Reading the interface of a helical minibinder

The binder covered a mostly helical face of a fibronectin type-III domain-containing protein from Bacteroidia. On that face, two neighbouring helices presented a strip of nonpolar side chains bordered by polar and charged ones, with a short stretch of loop at one end. The binder, an 80-residue miniprotein, lay against it with two helices of its own.

Target sequence: MGNAKVSINFSSGKYSDEALGTKTNNIIENMERNPNFQSPTPSIQELRTANNNYIASLAKVEGGTKQDTVIKNNLRAIVEDMLQTLGGYVQTISGGDESIILSSGMDVNKKKSPVGQLPKPENLTVKPGDNKGAVILTCDVVPSASFYEFEYTEMPLTATPNWIQKTCTKRRLQLEGLISGKQYAFRVAGAGSDPSRIYSEIATSYIL

Starting binder sequence: SSKSEEEILIELLEVLQEARKIVRKLIEEVPDIREEAKRSGGSEKEIQEIQEILQSLQQILEKVRKALIIVLVKLMEISS

Backbone model:
């Protein structure tokens, strides 16, 4: 089963009045007698009737009254409702297969591309936290990071330090329970779906 | 005093549009209700009954849309 999602945004922010009529006709043409979609809901004939009435109302708005605009807006709302319902049908039948969705003439939502290796975090800072043995770690935003992996270890660093990791969805984390008077090393990486990690420069601090 | 055909059709339009909005909102909520029933250990029969309610709401929405189109087409004819 695929992961593609049908776009059901048919609002005036995405489609002008004429563009919606044209898009709807394109969807009708792609779905009519399409073996992927044997029993669409609403039927393609019902959508065609609604869209033809909507297109007729567009012609009347030019040079028309406020009432003509109200009629057009209501017919547009019906077409949008029907397209949204049809998008749900297409989503279900396709099982998220992008090729099947596109065969309907409908768009897929841009899914967030899996980002590759995320960049090195900048400007990791260590400040005293709210309590004894606490520190606040902060770094600059890592673009496209879903979360942050903060790591710390007692100094001095060995060739193979034992980093203790704490994760956070924010670029700021308070660590507790560190030993007052000891020096610690800290680093951070932005994290997402890619398993690789690029760590910040190491920051050190003595714990209050 | 009597209302013109146009005034009657506008009143029908307003009522039918409110009905459409209500039924559409109900349809949007049923999947959440179905999932909550599954999480709460609902039986397959209970889940099927919720699905049947969804199908009934979809049929109602279809009928409301058809009535709306009739009213709107008639209003367009009057405004010609």
């Amino acid at each position: 089963m695929g992961n593609a999602k049908v776009s059901i945004n048919f609002s005036s922010g995405k489609y002008s009045d004429e563009a919606l009529g044209t898009k709807t006709n394109n969807i009708i043409e792609n779905m009519e007698r399409n073996p992927n979609f044997q029993s669409p809901t609403p039927s393609i004939q019902e959508l065609r009737t609604a869209n033809n009435n909507y297109i007729a109302s567009l012609a009347k708005v030019e040079g028309g009254t406020k009432q003509d605009t109200v009629i057009k807006n209501n017919l547009r709302a019906i077409v949008e409702d029907m397209l949204q319902t049809l998008g749900g049908y297409v989503q279900t039948i396709s099982g998220g297969d992008e090729s099947i969705i596109l065969s309907s003439g409908m768009d897929v939502n841009k899914k967030k591309s899996p980002v590759g290796q995320l960049p090195k975090p900048e400007n990791l800072t260590v400040k005293p936290g709210d309590n004894k043995g606490a520190v606040i770690l902060t770094c600059d935003v890592v673009p496209s990071a879903s979360f942050y992996e903060f790591e710390y270890t007692e100094m001095p660093l060995t060739a193979t330090p034992n980093w203790i990791q704490k994760t956070c969805t924010k670029r700021r984390l308070q660590l507790e329970g560190l030993i007052s008077g000891k020096q610690y090393a800290f680093r951070v990486a932005g994290a997402g779906s890619d398993p690789s990690r690029i760590y910040s420069e190491i920051a050190t601090s003595y714990i209050l | 005093s009597s209302k013109s055909e146009e005034e009657i059709l506008i009143e029908l339009l307003e009522v039918l549009q409110e009905a459409r909005k209500i039924v559409r909102k109900l349809i949007e909520e049923v999947p959440d209700i179905r999932e909550e029933a599954k999480r709460s250990g609902g039986s397959e029969k209970e889940i099927q009954e919720i699905q049947e309610i969804l199908q009934s709401l979809q049929q109602i929405l279809e009928k409301v849309r058809k009535a709306l189109i009739i009213v709107l087409v008639k209003l367009m004819e009057i405004s010609s």

At the outset, the binder's second helix set Leu68, Ile69, Leu72, Leu75 and Met76 against a patch that included the target's Ala50, Ile71, Leu75 and Ile78. Its first helix supplied Gln17, hydrogen-bonded to target Asn74, and Arg20 and Arg24, both salt-bridged to target Asp81. All structures and outcomes described here were predicted by computer, and none was checked by experiment. Every mutation was in the binder, and each design was built from and compared with the current lead, initially the starting sequence.

The first design carried I10S, and predicted affinity was essentially unchanged. Ile10, on the binder's first helix, had only grazed target Gln67, and the smaller, polar serine did the same. The isoleucine had apparently contributed little, and the starting sequence remained the current lead.

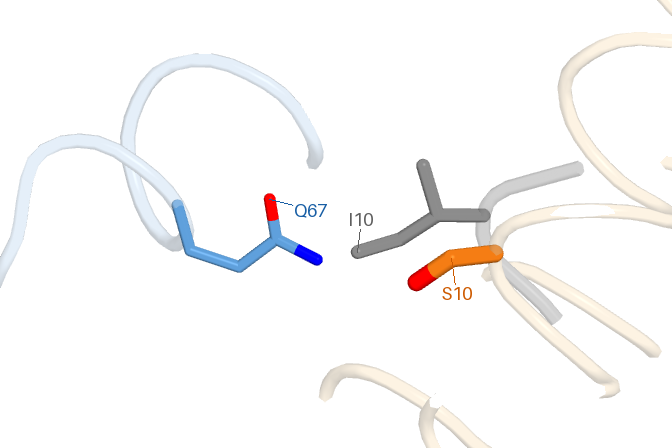
I10S beside target Gln67, with the old side chain in gray, the new one in orange and target residues in blue. The close-ups each come from a single predicted structure, whose polar contacts are dashed; the text follows the consensus of the predictions, so the two can differ.

With L68R and S80V, predicted affinity fell sharply, and the pair was discarded. Binder Leu68 had rested against target Ile78, while Ser80, at the binder's tip, had hydrogen-bonded to target Lys60. The variant could not be placed reliably on the target, so its new contacts were unknown. A charge on the nonpolar strip was a plausible cause, although valine's lack of a hydroxyl may also have mattered.

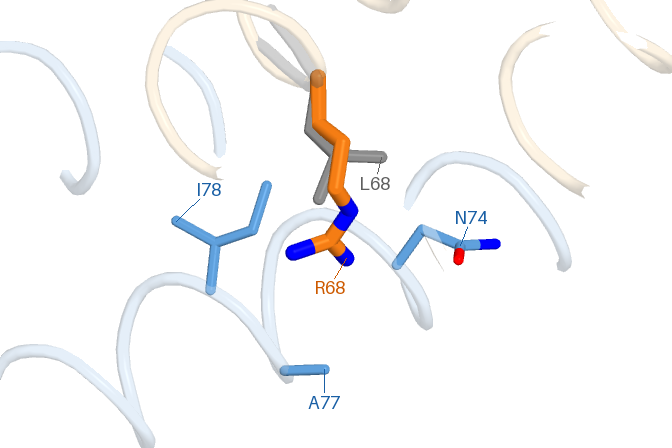
L68R laid onto the earlier design's pose, near target Asn74, Ala77 and Ile78.

Combining I10H with M76F gave a poorer predicted binder, which was not kept. Histidine, like isoleucine, only brushed target Gln67. On the second helix, Phe76 retained methionine's contacts with target Ser57, Lys60 and Ile71 and added a backbone hydrogen bond to Lys60, but no longer reached target Leu75. Binder Val73 also left target Asn53. A rigid ring may have fitted less well than a flexible methionine, though the two mutations were not separated.

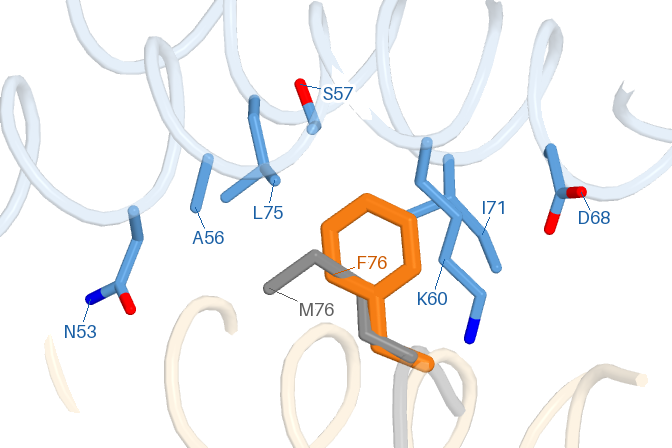
M76F among target Asn53, Ala56, Ser57, Lys60, Asp68, Ile71 and Leu75.

R65L left predicted affinity about level. Arg65, on the binder's second helix, had lain against target Asp81 and Met82, hydrogen-bonding to the Asp81 backbone and to Thr85. Leucine gave up those bonds and settled against target Ile78 and Met82. Nonpolar contact seemed to compensate for the lost polar interactions, and the current lead stayed as it was.

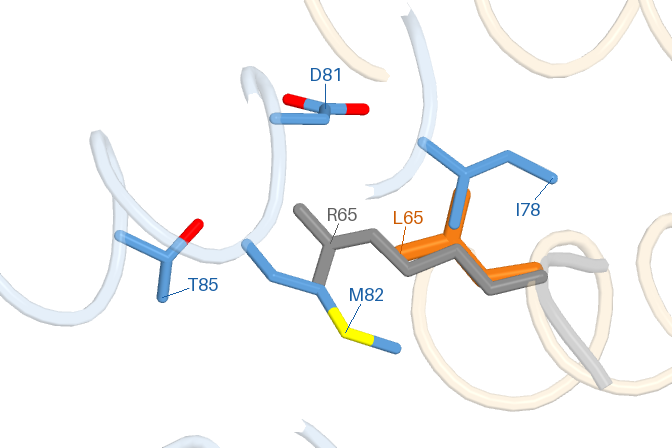
R65L with target Ile78, Asp81, Met82 and Thr85.

The next design paired L75I with S79N, and predicted affinity fell. Near the end of the binder's second helix, Ile75 touched target Ile71 just as leucine had, while Asn79 hydrogen-bonded to target Gln67 in place of serine's partner, Asp68. The short serine may have suited that acid better, but isoleucine's different branching could also have cost something. Neither was retained.

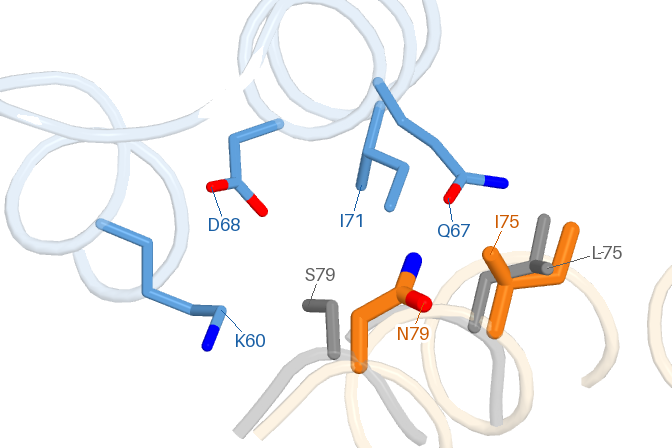
S79N and L75I near target Lys60, Gln67, Asp68 and Ile71.

R24P together with S79N also made a poorer predicted binder and was set aside. Binder Arg24 had formed a salt bridge with target Asp81 and a hydrogen bond with Gln84. Proline made no lasting contact and, lacking a backbone NH, tends to disrupt helices. Asn79 only skimmed target Asp68. Both asparagine designs had thus lost that hydrogen bond, though each carried a second possible culprit.

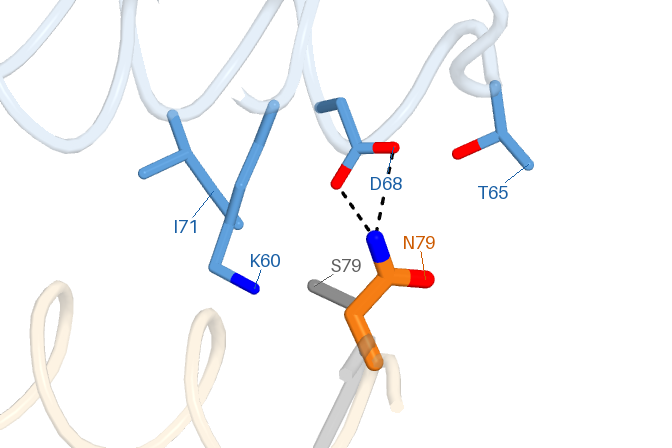
S79N near target Lys60, Thr65, Asp68 and Ile71.

Predicted affinity fell with E62K and I69V, so the current lead held. Binder Glu62 had sat near the like charge of target Glu46, and a lysine might have been expected to pair with that acid. Instead, Lys62 found no stable partner, and binder Lys66 lost its own salt bridge to Glu46. Meanwhile, Val69 only grazed target Asn53 and Ile78, where isoleucine had fitted against Ala50 and Ile78. Either change could have been responsible.

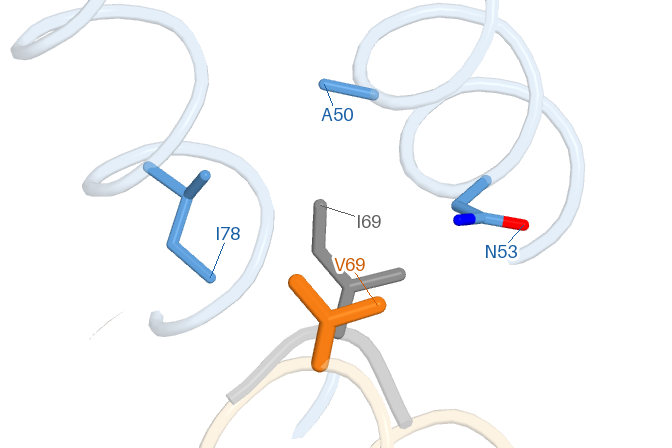
I69V with target Ala50, Asn53 and Ile78.

A design bearing R24K and L72R was a far poorer predicted binder and was dropped. No trustworthy bound arrangement emerged. Binder Leu72 had occupied the middle of the interface, against target Ile71, Asn74 and Leu75, where a charge would be hard to accommodate. Lysine at 24 at least preserved the charge that had paired with target Asp81, making Arg72 the likelier, though unproven, cause.

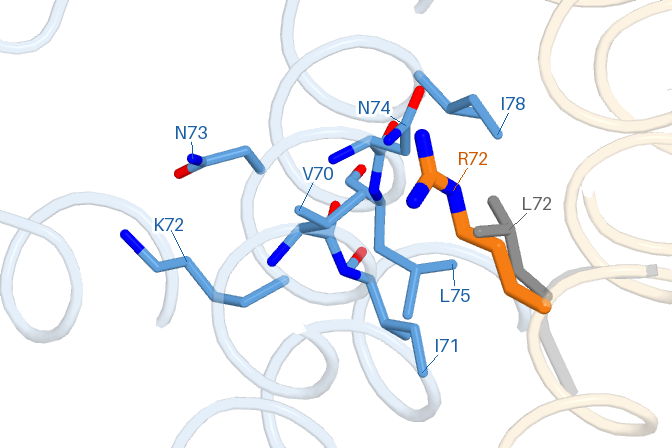
L72R laid onto the earlier design's pose, near target Val70, Ile71, Lys72, Asn73, Asn74, Leu75 and Ile78.

I10W raised predicted affinity. Where isoleucine had scarcely reached target Gln67, tryptophan lay against Gln67, Val70 and Ile71. Its broad ring system apparently spanned a gap that isoleucine, serine and histidine had left open, extending the nonpolar interface. This design became the current lead.

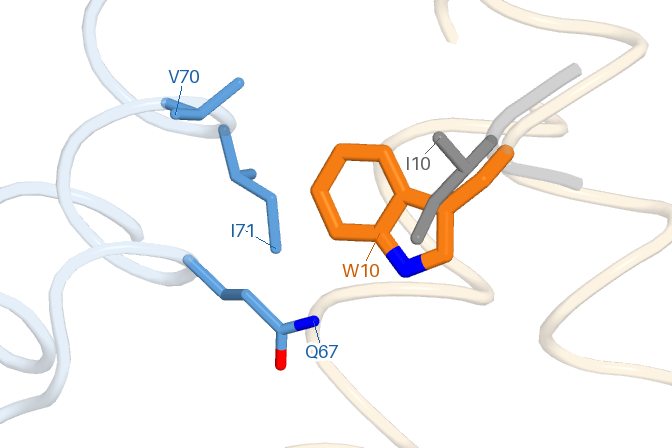
I10W against target Gln67, Val70 and Ile71.

W10L then produced a poorer predicted binder. Leucine lost the contacts with target Val70 and Ile71 and merely brushed Gln67, and a new hydrogen bond from binder Glu6 to Gln67 did not make up the difference. The position seemed to need reach as well as nonpolar character, and Trp10 stayed.

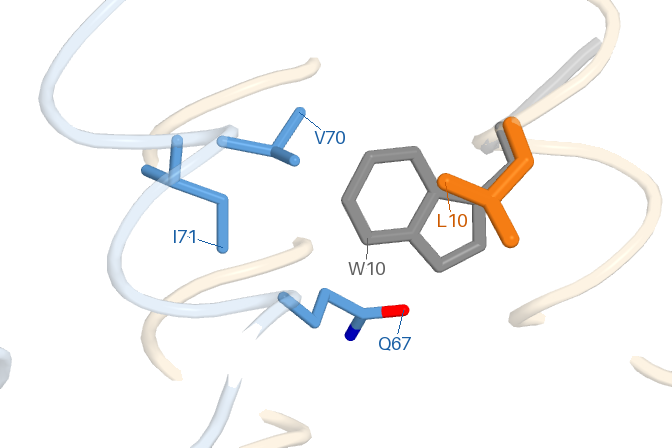
W10L with target Gln67, Val70 and Ile71.

When R20L was combined with L68Y, predicted affinity fell. Binder Leu20 gave up arginine's salt bridge to target Asp81 for a glancing touch on Ile78. Tyr68 kept leucine's contact with Ile78 and both touched and hydrogen-bonded to target Asn74, while binder Leu13 lost its contact with that asparagine. The missing salt bridge or crowding by the ring could have outweighed the new bond. Neither mutation went forward.

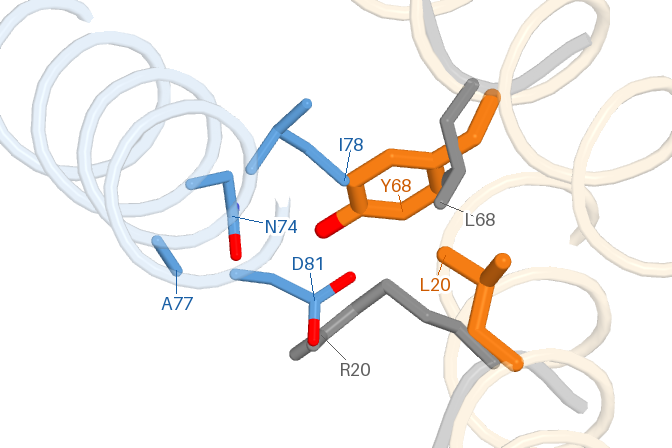
L68Y and R20L near target Asn74, Ala77, Ile78 and Asp81.

On its own, I69V gave a poorer predicted binder and was rejected. Valine, one carbon shorter than isoleucine, still met target Ile78 but no longer reached Ala50, and neighbouring binder Leu68 lost its hold on Ile78. This single mutation suggested that the full length of isoleucine was needed to fill the space between the target's helices.

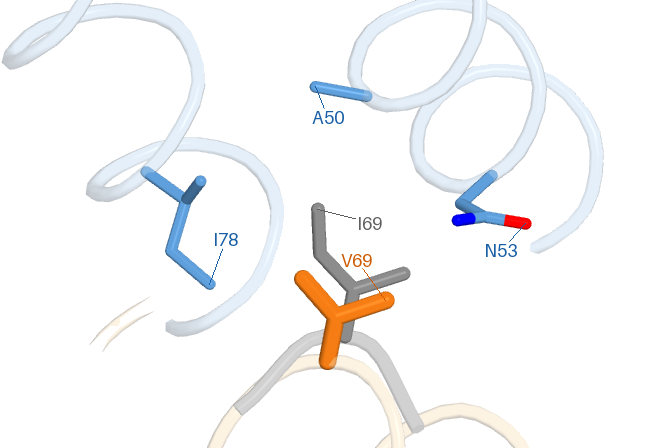
I69V alone, with target Ala50, Asn53 and Ile78.

E62D with R65Y made a better predicted binder. Binder Asp62 remained a like charge close to target Glu46. Tyr65 lost arginine's hydrogen bond to target Thr85, but covered Ile78 as well as Asp81 and Met82 and hydrogen-bonded to Asp81. The contacts pointed toward tyrosine, with its nonpolar ring and polar tip, although the shorter acid may have helped too. Both mutations joined Trp10 in the current lead.

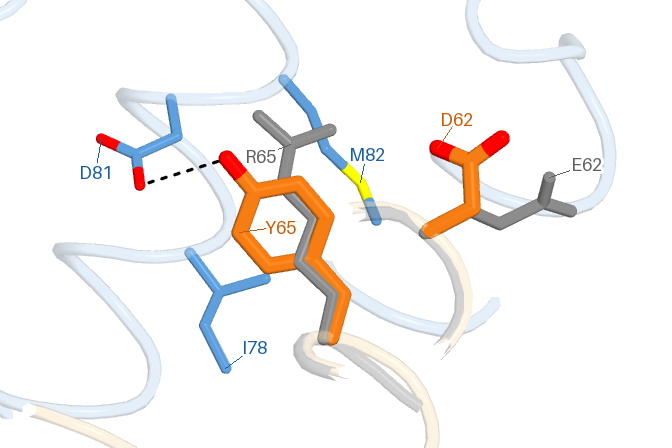
R65Y and E62D, with the old binder laid onto the new pose, near target Ile78, Asp81 and Met82.

Predicted affinity dropped steeply with I69W and L75I, and both were abandoned. The binder had no dependable placement on the target. Its Ile69 had fitted between target Ala50 and Ile78, a space probably too tight for tryptophan. Binder Leu75 had touched target Ile71, and since its replacement had also appeared in an earlier weakened design, it could not be cleared of blame.

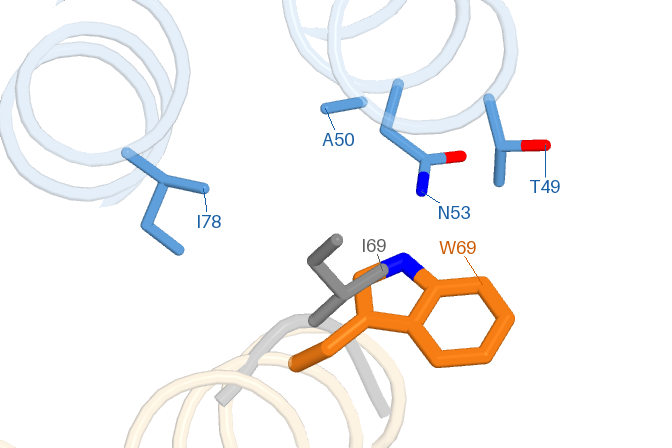
I69W near target Thr49, Ala50, Asn53 and Ile78.

With D62I and Y65L, predicted affinity rose. Binder Ile62 removed the negative charge beside target Glu46 and made nonpolar contact with Pro42 in the target's loop. Leu65 lost tyrosine's hydrogen bond but still covered target Ile78, Asp81 and Met82. Binder Gln58 came to rest on target Thr85 and Lys66 on Glu46, while Arg24 lost its bond to Gln84. Because leucine at 65 had earlier only matched arginine, Ile62 was a plausible source of the gain, but it was never tried alone. This became the current lead.

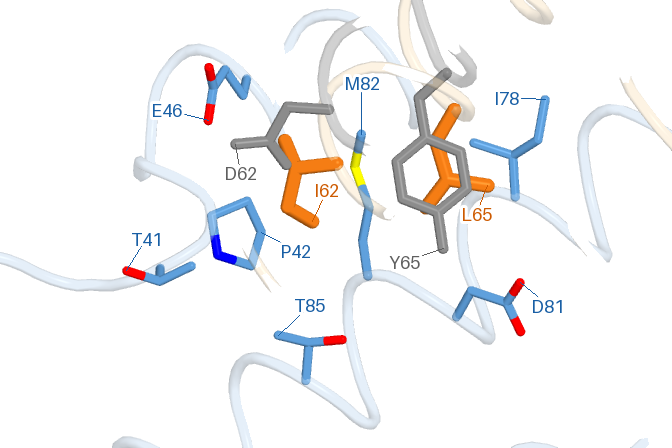
Y65L and D62I with target Thr41, Pro42, Glu46, Ile78, Asp81, Met82 and Thr85.

The pair Q58T and L65V lowered predicted affinity and was not adopted. Binder Thr58 only skimmed target Thr41 and Thr85, where glutamine had rested on Thr85. Val65 kept target Ile78 and Met82 but fell short of Asp81. Both replacements were shorter and branched next to the backbone, which helices tolerate less well, and contacts gained along the binder's first helix apparently did not compensate.

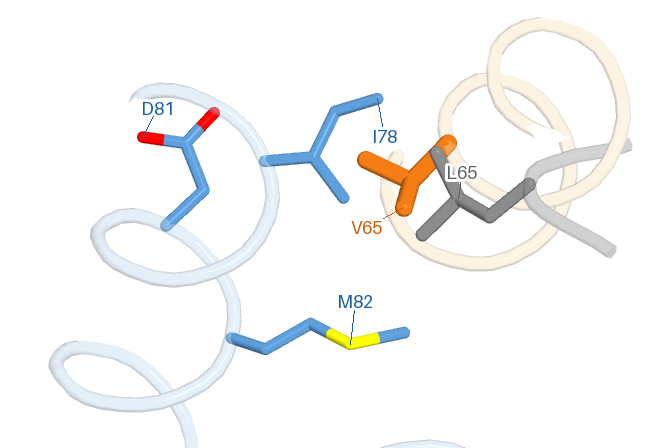
L65V with target Ile78, Asp81 and Met82.

L13F and R34L, both on the first helix, made no clear difference to predicted affinity. Phe13 met target Asn74 more fully than leucine had, while binder position 34 had no steady target contact with either side chain. Binder Leu68 and Leu75 lost their contacts with target Ile78 and Ile71, respectively, perhaps offsetting gains elsewhere. The current lead was unchanged.

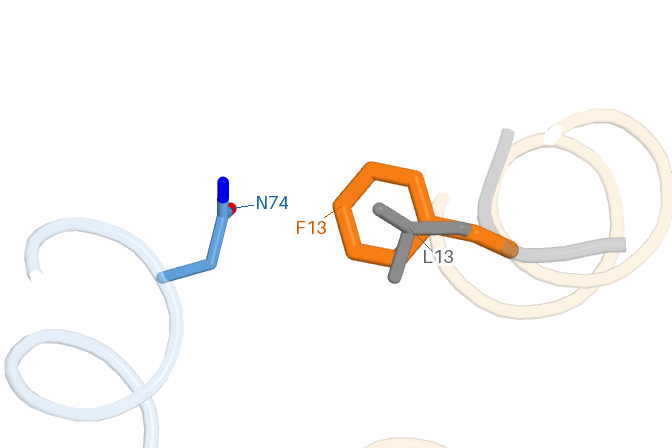
L13F beside target Asn74.

The best design overall was therefore the one produced by D62I and Y65L. It differed from the start by I10W, E62I and R65L, and was a far better predicted binder, with a confidently modelled interface.

Final binder sequence: SSKSEEEILWELLEVLQEARKIVRKLIEEVPDIREEAKRSGGSEKEIQEIQEILQSLQQILIKVLKALIIVLVKLMEISS

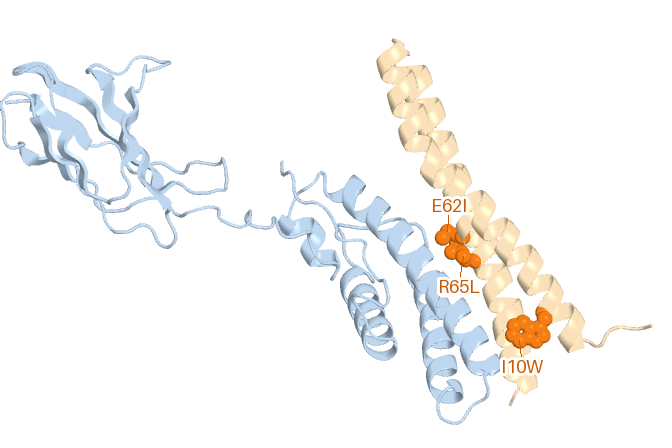
The whole final complex, with the target in pale blue, the binder in pale orange and the side chains that differ from the start as orange spheres.

Taken together, the predictions favored a closely fitted nonpolar core, with binder Leu68, Ile69, Leu72, Leu75 and Met76 over the patch formed by target Ala50, Ile71, Leu75 and Ile78. They favored extending it at both ends, with tryptophan at binder position 10 reaching target Gln67 and Val70, and with isoleucine at 62 on target Pro42 alongside leucine at 65 on Ile78, Asp81 and Met82. Around the rim, the preferred design kept binder Arg20 and Arg24 paired with target Asp81, Lys66 with Glu46, Gln17 with Asn74 and Ser79 with Asp68, and rested Gln58 on Thr85.

The clearest things to avoid, according to single mutations, were shrinking binder Trp10 or Ile69. Paired mutations argued less directly against arginine at binder positions 68 or 72, large rings at 69 or 76, proline in the first helix, an acid beside target Glu46, and giving up the salt bridges to target Asp81.